The target is leucine carboxyl methyltransferase 1.

Target sequence: MLQKKIKNSTSKPCNKVQTTTYEAASSKYSAVLKGYYNDPFLKYFVQKVESRSPLINRGYYSRVVALRQYIDLFFKSLDNAELIQLVNIGAGLDTIFFWTSERYKNVNYYELDFHELLIEKTDIINNAEELKKFLKYEETNINDKKKPKGLIDCTNYKMLPFNLNECGSIEQKLIDHNFDFSLPTLFLCECVLIYLEIQSSDILINILSDIMKNTSCIIVYEQVSRCVYIYIRGI

Starting nanobody, numbered sequentially along the chain: QVQLVESGGGLVQSGDSLRLSCTASGRLFSFPYMGWYRQAPGKRRELVADITIFGKTNYADSVKGRFTISRDNTKDTVYLQMNSLKPEDTAVYYCNAKDLLDQEDYWGKGTQVTVSS

The two are predicted to dock like this:
């Protein structure tokens, strides 16, 4: 199997310094409120509504639209697949699961992130009926009036606590949660790799490239000028 | 800026094969679509084949079974293997790449393919 090296897309942060998970969610919501794109779920993940400049709004709009277009292209390229896996690495408080679930029904969705962030995201989802309705549980959960304890672990949506800087056990983490390395899989890294230690990000990308056995792609989006990385596996 | 450079055209006999290639440069990320169009004298430019970055192919009916498109994303290169060539395949062949984000099409200068009987 051929492994594509990441093309050198980098300058370091272009004209944007750095966004935290909360800053990213707030900036995306500013773009939604200004009409750049539609996201009816994002309001639940924003603590403070703040308007951003047109430059920032266009930047986050471009980021969201790019990921959505590549996700759609992946599904269009695999229109006969019975089941597709999406793995969002360092998703933060993004809403891609909900957007994907409205569009595609044959998807198992995984989020890998630091434990405390996943706990917060789980709490937000379980306390909003418009989000909670997307979760598909097995029958044994019917009598539990409370949301699932700890992290979301549904048929269609699993949250996997993982220290992205310590990526050596990622294969076993995926195995333990019913991930199937023979299914078509899209890995998403939205502006996360630049915040990892350099050695950790290279190791993560190499491991993911080595473990998949079917059509797979890693999409790394870093919005520094116009840089998008794509790994293709399975040819 | 973005350049698409075709190669591999030429004059061949009916029944022969040719392989076209096109390399993209001047851009830091891969195109979602790359493909080939052709234009014979006095005719409209028509799609021959395209291929997504994930390997999904699409062919014009007139070339199905004879032509094969492929791409190497590590080299930003798309190929068109043209087998069982016919005089009707005579045209200038243009490389095309599409960027879904900005909805811009990029075109090569074209390479002539001539099939004599």
């Amino acid at each position: 199997m051929l492994q594509k090296k990441i093309k050198n897309s980098t300058s370091k942060p272009c004209n944007k310094v750095q966004t935290t998970t909360y800053e990213a969610a707030s900036s995306k919501y500013s773009a939604v409120l200004k009409g750049y794109y539609n996201d009816p779920f994002l309001k639940y993940f924003v603590q403070k509504v703040e308007s951003r400049s047109p430059l920032i709004n266009r930047g986050y709009y471009s980021r969201v639209v790019a990921l959505r277009q590549y996700i759609d292209l992946f599904f269009k390229s695999l229109d006969n697949a019975e089941l597709i896996q999406l793995v969002n690495i360092g998703a933060g408080l993004d809403t891609i699961f909900f957007w994907t679930s409205e569009r595609y029904k044959n998807v198992n969705y995984y989020e890998l992130d630091f434990h405390e962030l996943l706990i917060e995201k789980t709490d937000i989802i379980n306390n909003a009926e418009e989000l909670k309705k997307f979760l598909k549980y097995e029958e044994t959960n019917i009598n539990d009036k409370k949301k699932p304890k700890g992290l979301i672990d549904c048929t269609n949506y699993k949250m996997l606590p993982f220290n992205l800087n310590e990526c050596g056990s990622i294969e076993q983490k995926l195995i333990d949660h019913n991930f199937d390395f023979s299914l078509p899989t899209l890995f998403l890294c939205e502006c996360v790799l630049i915040y990892l230690e350099i050695q950790s990000s290279d190791i993560l990308i190499n491991i993911l490239s080595d473990i998949m056995k079917n059509t797979s792609c890693i999409i790394v989006y870093e919005q520094v000028s116009r840089c998008v990385y794509i790994y293709i596996r399975g040819i | 800026q973005v350049q698409l450079v075709e190669s591999g055209g030429g004059l061949v006999q009916s029944g022969d094969s040719l392989r076209l290639s096109c390399t993209a440069s001047g851009r830091l990320f891969s195109f979602p679509y790359m493909g080939w169009y052709r234009q014979a004298p006095g005719k409209r430019r028509e799609l021959v084949a395209d291929i997504t970055i994930f390997g999904k192919t699409n062919y014009a009916d007139s070339v199905k079974g004879r032509f094969t498109i492929s791409r190497d994303n590590t080299k930003d290169t798309v190929y068109l293997q043209m087998n069982s060539l016919k005089p009707e395949d005579t045209a200038v062949y243009y490389c095309n790449a599409k960027d879904l984000l900005d909805q811009e099409d990029y075109w090569g200068k074209g390479t002539q393919v001539t099939v004599s009987s």

Every structure and every verdict on binding here comes from computation, not from experiment.

What does F29S/Y33R/F54M do to the starting nanobody, which has no reliable pose on the target? It replaces aromatic residues at positions 29 and 33 in CDR1 and 54 in CDR2.

Prediction: The candidate scores below the start, which remains the incumbent, the best design so far. It has no reliable pose either, so contacts cannot explain the drop.

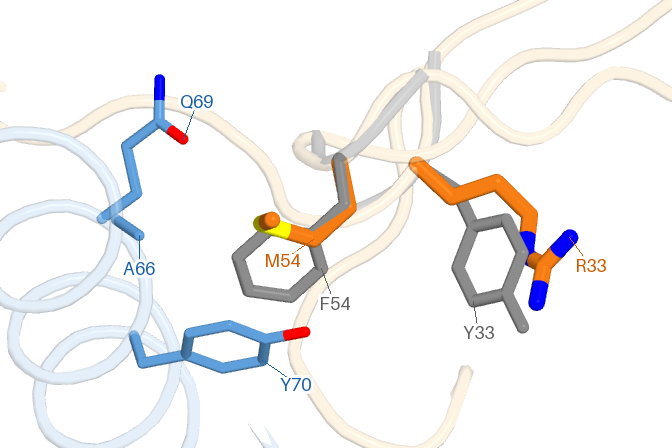
F54M and Y33R near target Ala66, Gln69 and Tyr70, with the old binder laid onto the new pose, old side chains gray, new ones orange and target residues blue. Only one of the repeated predictions is pictured each time, with dashes for its possible hydrogen bonds; a bond that most other predictions lack is treated as absent in the text.

How does L100F fare, putting an aromatic ring in place of a CDR3 leucine with no defined contacts?

Prediction: It scores about level with the incumbent and is not kept. Phe100 lies against target Gln69 and Leu73, but those contacts bring no clear gain.

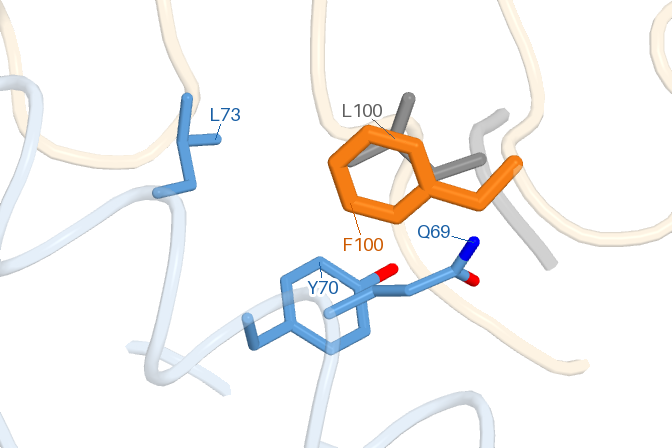
L100F with target Gln69, Tyr70 and Leu73.

What follows from T52W/F54Y, which adds bulk at Thr52 and a hydroxyl at Phe54, CDR2 residues with no established partners?

Prediction: By the model, this candidate is less likely to bind. Its placement remains uncertain, leaving no contacts to interpret.

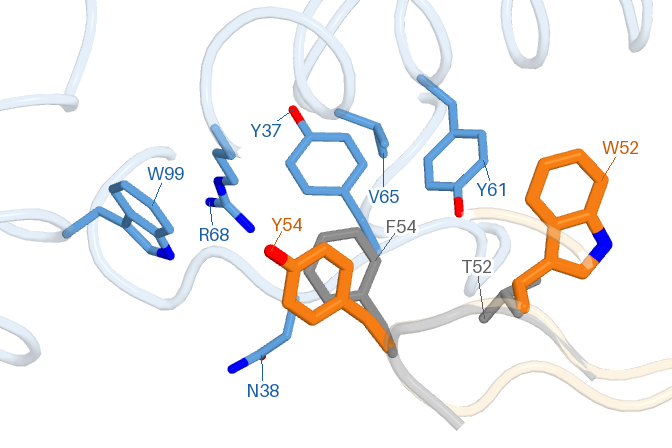
T52W and F54Y near target Tyr37, Tyr61 and Trp99, with the old binder laid onto the new pose.

Where does S30W/T52V/K56H land? In the still unplaced incumbent, it enlarges Ser30 in CDR1, while in CDR2 it removes the Thr52 hydroxyl and trades Lys56 for histidine.

Prediction: It scores below the incumbent. No dependable pose emerges, and the loss cannot be assigned to any one mutation.

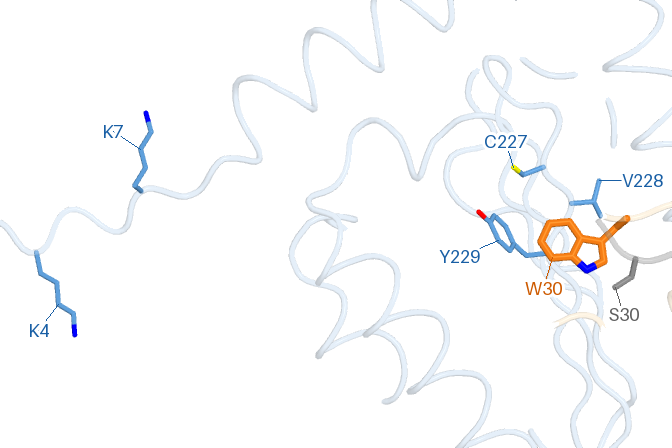
S30W with target Cys227, Val228 and Tyr229.

What about S30Y/P32M, which gives larger side chains to two CDR1 positions without defined contacts?

Prediction: The model rates it less likely to bind, so the start is retained. The pose is again too uncertain to suggest why.

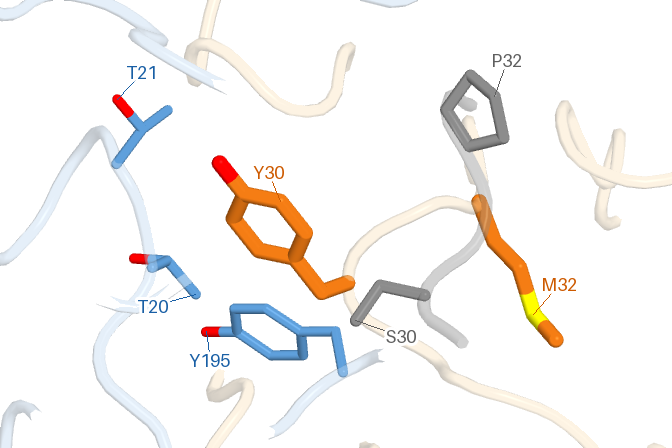
S30Y and P32M near target Thr20, Thr21 and Tyr195, with the old binder laid onto the new pose.

How does S30P/K56L compare? Ser30 in CDR1 becomes a rigid proline and Lys56 in CDR2 an uncharged leucine, with neither old residue having a known partner.

Prediction: It scores far above the start and becomes the incumbent. A defined pose appears, in which Pro30 makes a backbone hydrogen bond to target Tyr70 and rests against Val228, while binder Leu56 meets target Ser77. Proline may steady CDR1, and leucine may be easier to bury beside the target helix than a charged lysine, but their contributions cannot be separated here.

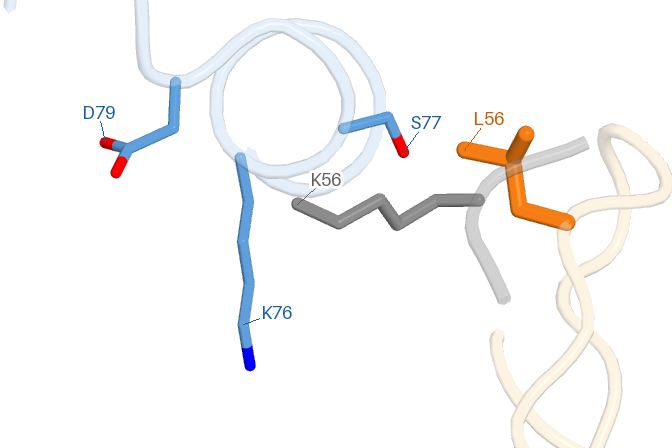
K56L with target Lys76, Ser77 and Asp79.

What happens with L56N/L100V? The incumbent's Leu56 touches target Ser77, and its Leu100 in CDR3 lies across target Gln69 and Leu73.

Prediction: This candidate is much less likely to bind, by the model. Asn56 still meets Ser77, but the shorter Val100 only grazes Gln69. The binder shifts, parting its Phe29 from target Ser62 and its Asp99 from target Gln69, so the cost may be spread across several loops.

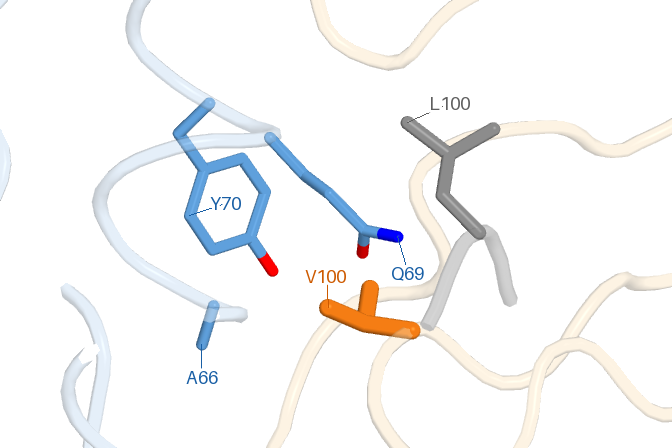
L100V near target Ala66, Gln69 and Tyr70, with the old binder laid onto the new pose.

What is the effect of D99N alone, which removes the charge from a CDR3 aspartate resting against target Gln69?

Prediction: It scores below the incumbent and is set aside. Asn99 hardly reaches Gln69, and that looser contact may account for the decline in this version of the loop.

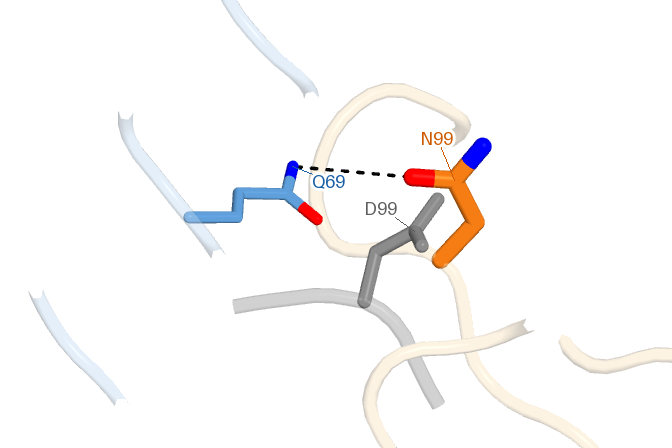
D99N with target Gln69.

How does the design respond to L100N, which puts a small polar amide where leucine contacts target Gln69 and Leu73?

Prediction: The candidate scores above the incumbent and replaces it. Asn100 keeps only the contact with Gln69. As the pose adjusts, binder Arg27 gains a hydrogen bond to target Gln69, while binder Phe29 and Leu101 leave target Val228 and Val65, respectively. The new bond from CDR1 plausibly outweighs the lost packing, which would make the benefit of this CDR3 mutation indirect.

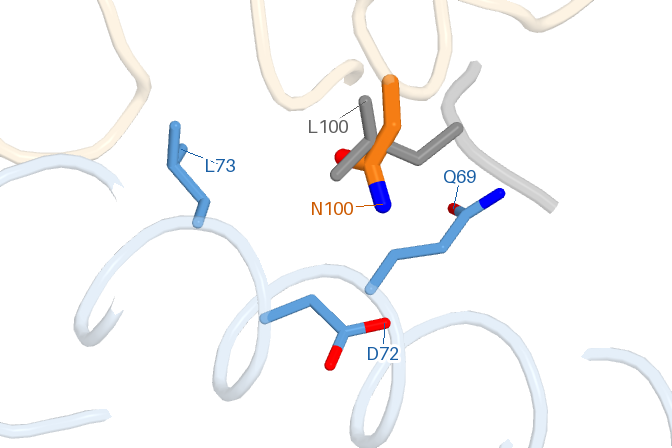
L100N with target Gln69, Asp72 and Leu73.

What does P30A/T52Q bring? Pro30 in CDR1 hydrogen-bonds through its backbone to target Tyr70, and Thr52 in CDR2 sits against target Leu73.

Prediction: Binding becomes less likely, by the model. Ala30 preserves the backbone bond, and Gln52 both touches Leu73 and hydrogen-bonds to its backbone. However, the binder moves, returning its Leu101 to target Val65 and breaking the bond between its Arg27 and target Gln69. That break, or the loss of proline's rigidity, may cost more than the new bond provides.

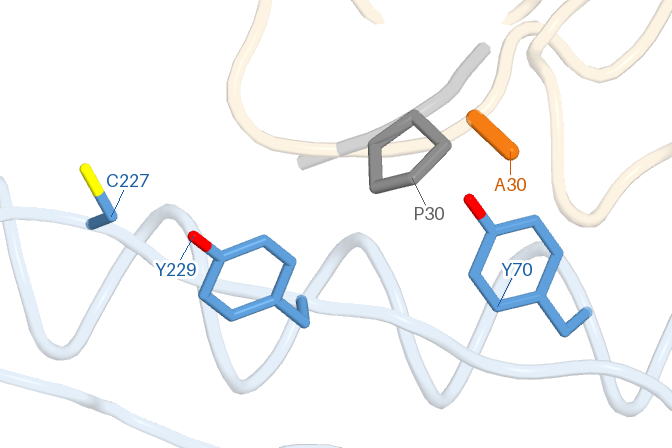
P30A with target Tyr70, Cys227 and Tyr229.

And P30M by itself, a long, flexible side chain replacing the proline whose backbone bonds to target Tyr70?

Prediction: It scores below the incumbent, so Pro30 stays. Met30 holds the backbone bond and reaches target Ile230 and Ile232, but the pose changes and binder Arg27 again loses target Gln69. Proline seems to matter for the loop shape it sets, since other residues can supply the same backbone bond.

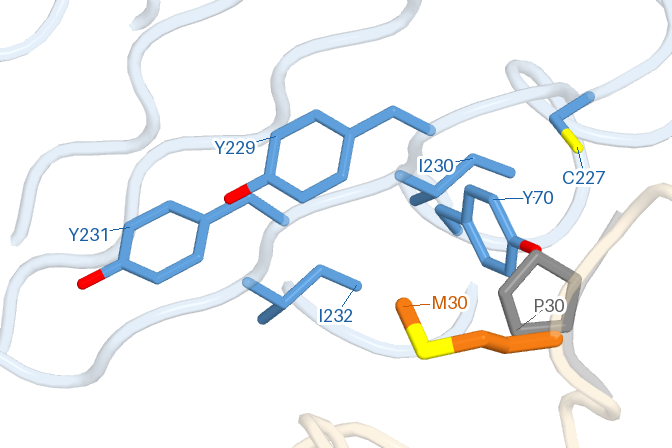
P30M with target Tyr70, Ile230 and Ile232.

How does I53K/F54V/N100S turn out? In CDR2, Ile53 touches target Tyr70, and Phe54 nestles among target Tyr70, Leu73, Phe74, Leu186, Cys217 and Ile219. In CDR3, Asn100 meets target Gln69.

Prediction: It scores far below the incumbent, and the model can no longer place it reliably. Shrinking the residue in a hydrophobic pocket and putting a charge next door is a likely cause, although N100S may contribute.

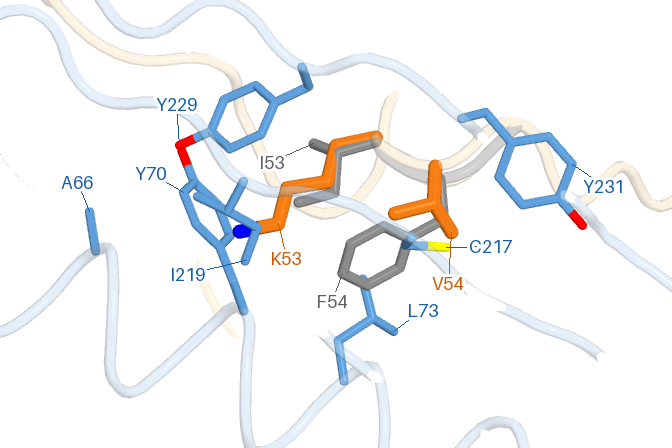
I53K and F54V near target Tyr70, Leu73, Cys217 and Ile219, with the candidate laid onto the incumbent's pose.

What comes of T52V/F54Y/D99K? The binder's Thr52 contacts target Leu73, its Phe54 occupies the hydrophobic pocket, and its Asp99, whose charge is reversed here, contacts target Gln69.

Prediction: The model finds this candidate far less likely to bind and gives it no settled pose. A tyrosine hydroxyl may be poorly accommodated in the pocket, but the charge reversal and the change at position 52 could also be responsible.

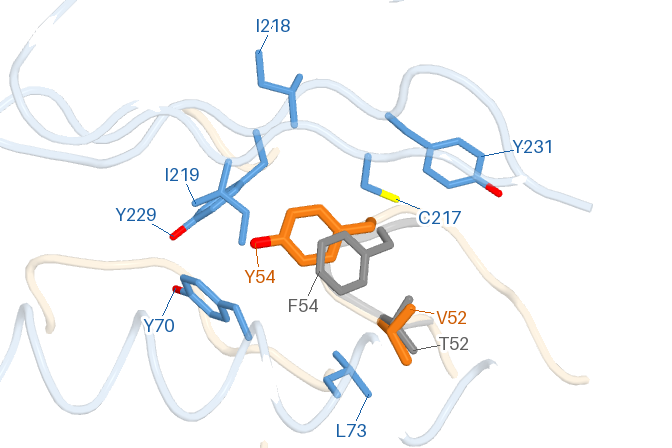
T52V and F54Y near target Tyr70, Leu73, Cys217 and Ile219, with the candidate laid onto the incumbent's pose.

Where does L56M/D99N/L101Q stand? Leu56 in CDR2 now only brushes target Ser77. In CDR3, Asp99 lies against target Gln69, and Leu101 has no consistent partner.

Prediction: It scores above the incumbent, and all three mutations carry forward. Met56 settles against Ser77, Asn99 maintains contact with Gln69, and Gln101 lightly touches target Lys76. Methionine's reach may help, as may a polar residue at the largely unengaged position 101. D99N was unfavorable alone in an earlier design, so either its effect depends on its neighbors or the other mutations compensate for it.

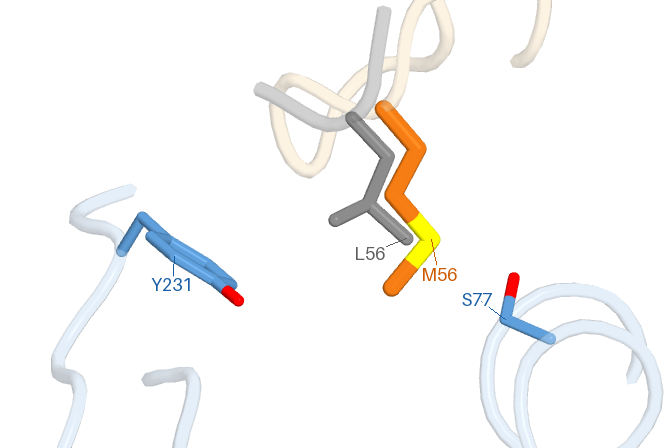
L56M with target Ser77 and Tyr231.

What does T52Q do on its own, lengthening the CDR2 side chain that rests on target Leu73?

Prediction: The candidate scores far below the incumbent. Gln52 retains Leu73 and adds a hydrogen bond to target Ser77, but binder Pro32 loses its contact with target Tyr70. The longer side chain may disturb the fit of neighboring CDR1. In both candidates carrying Gln52, a new hydrogen bond accompanies a poorer result.

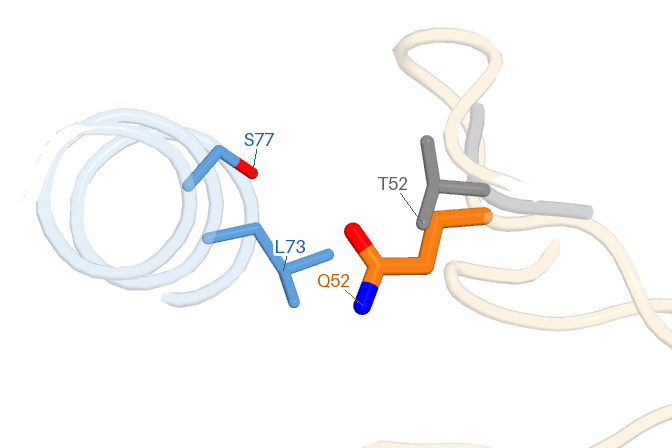
T52Q with target Leu73 and Ser77.

How does P30A/M56L/N100V fare, with a mutation in each CDR? Pro30 has its backbone bond to target Tyr70, Met56 lies against target Ser77, and Asn100 now just skims target Gln69.

Prediction: It is much less likely to bind, by the model. Ala30 and Leu56 keep the old contacts and Val100 sits more fully against Gln69, yet binder Pro32 comes away from target Tyr70. A more flexible CDR1 could explain that, though the contacts at the mutated positions do not account for so large a fall.

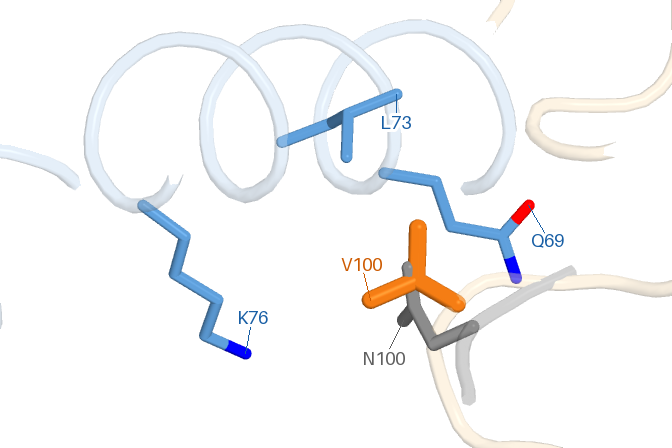
N100V with target Gln69, Leu73 and Lys76.

What results from F29Y/P32L in CDR1? Phe29 sits among target Ser62, Arg63, Ala66 and Tyr221, and Pro32 leans on target Tyr70.

Prediction: It scores far below the incumbent and is not adopted. No trustworthy pose remains. The added hydroxyl may not fit at position 29, or leucine may crowd Tyr70 and reshape the loop, and this pair cannot distinguish the two.

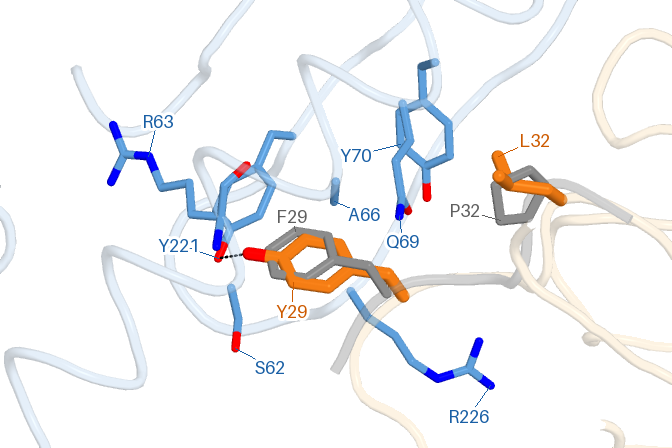
F29Y and P32L with target Ser62, Arg63, Ala66, Tyr70 and Tyr221.

The best design overall is the incumbent produced by L56M/D99N/L101Q, which differs from the start by S30P/K56M/D99N/L100N/L101Q. It scores far above the start, and its predicted interface is moderately confident.

Final sequence: QVQLVESGGGLVQSGDSLRLSCTASGRLFPFPYMGWYRQAPGKRRELVADITIFGMTNYADSVKGRFTISRDNTKDTVYLQMNSLKPEDTAVYYCNAKNNQDQEDYWGKGTQVTVSS

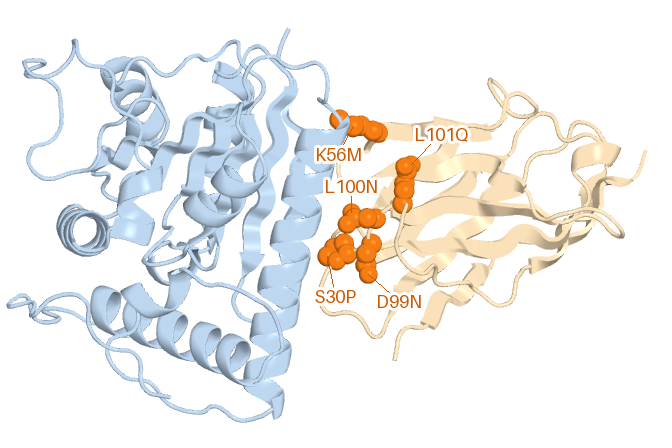
The whole final complex, with the target pale blue, the binder pale orange and the side chains that differ from the start as orange spheres.

The predictions favor a binder that covers the target's helical surface from Ser62 to Ser77 and reaches the adjoining strands. The broadest contacts come from phenylalanines already present at the start: Phe54 in the hydrophobic pocket running from target Tyr70 and Phe74 to Ile219, and Phe29 beside target Ala66 and Tyr221. Around them, binder Pro32 and Ile53 offer nonpolar surfaces to target Tyr70, while binder Tyr33 and the compact Thr52 cover target Leu73.

At binder position 30, the model prefers proline, whose backbone bonds to target Tyr70 and whose ring probably holds CDR1 in shape. Position 56 does well with an uncharged, hydrophobic methionine or leucine against target Ser77. Near target Gln69, the favored arrangement is polar, with a hydrogen bond from binder Arg27, contact from Asn99, and asparagine in place of leucine at 100.

The predictions argue against glutamine at 52 and methionine at 30, despite the contacts they add. They also discourage replacing Phe29, Pro32, Ile53 or Phe54, although that evidence comes only from combined mutations. On this target, preserving the way the three loops sit together appears to count for more than gaining a local contact.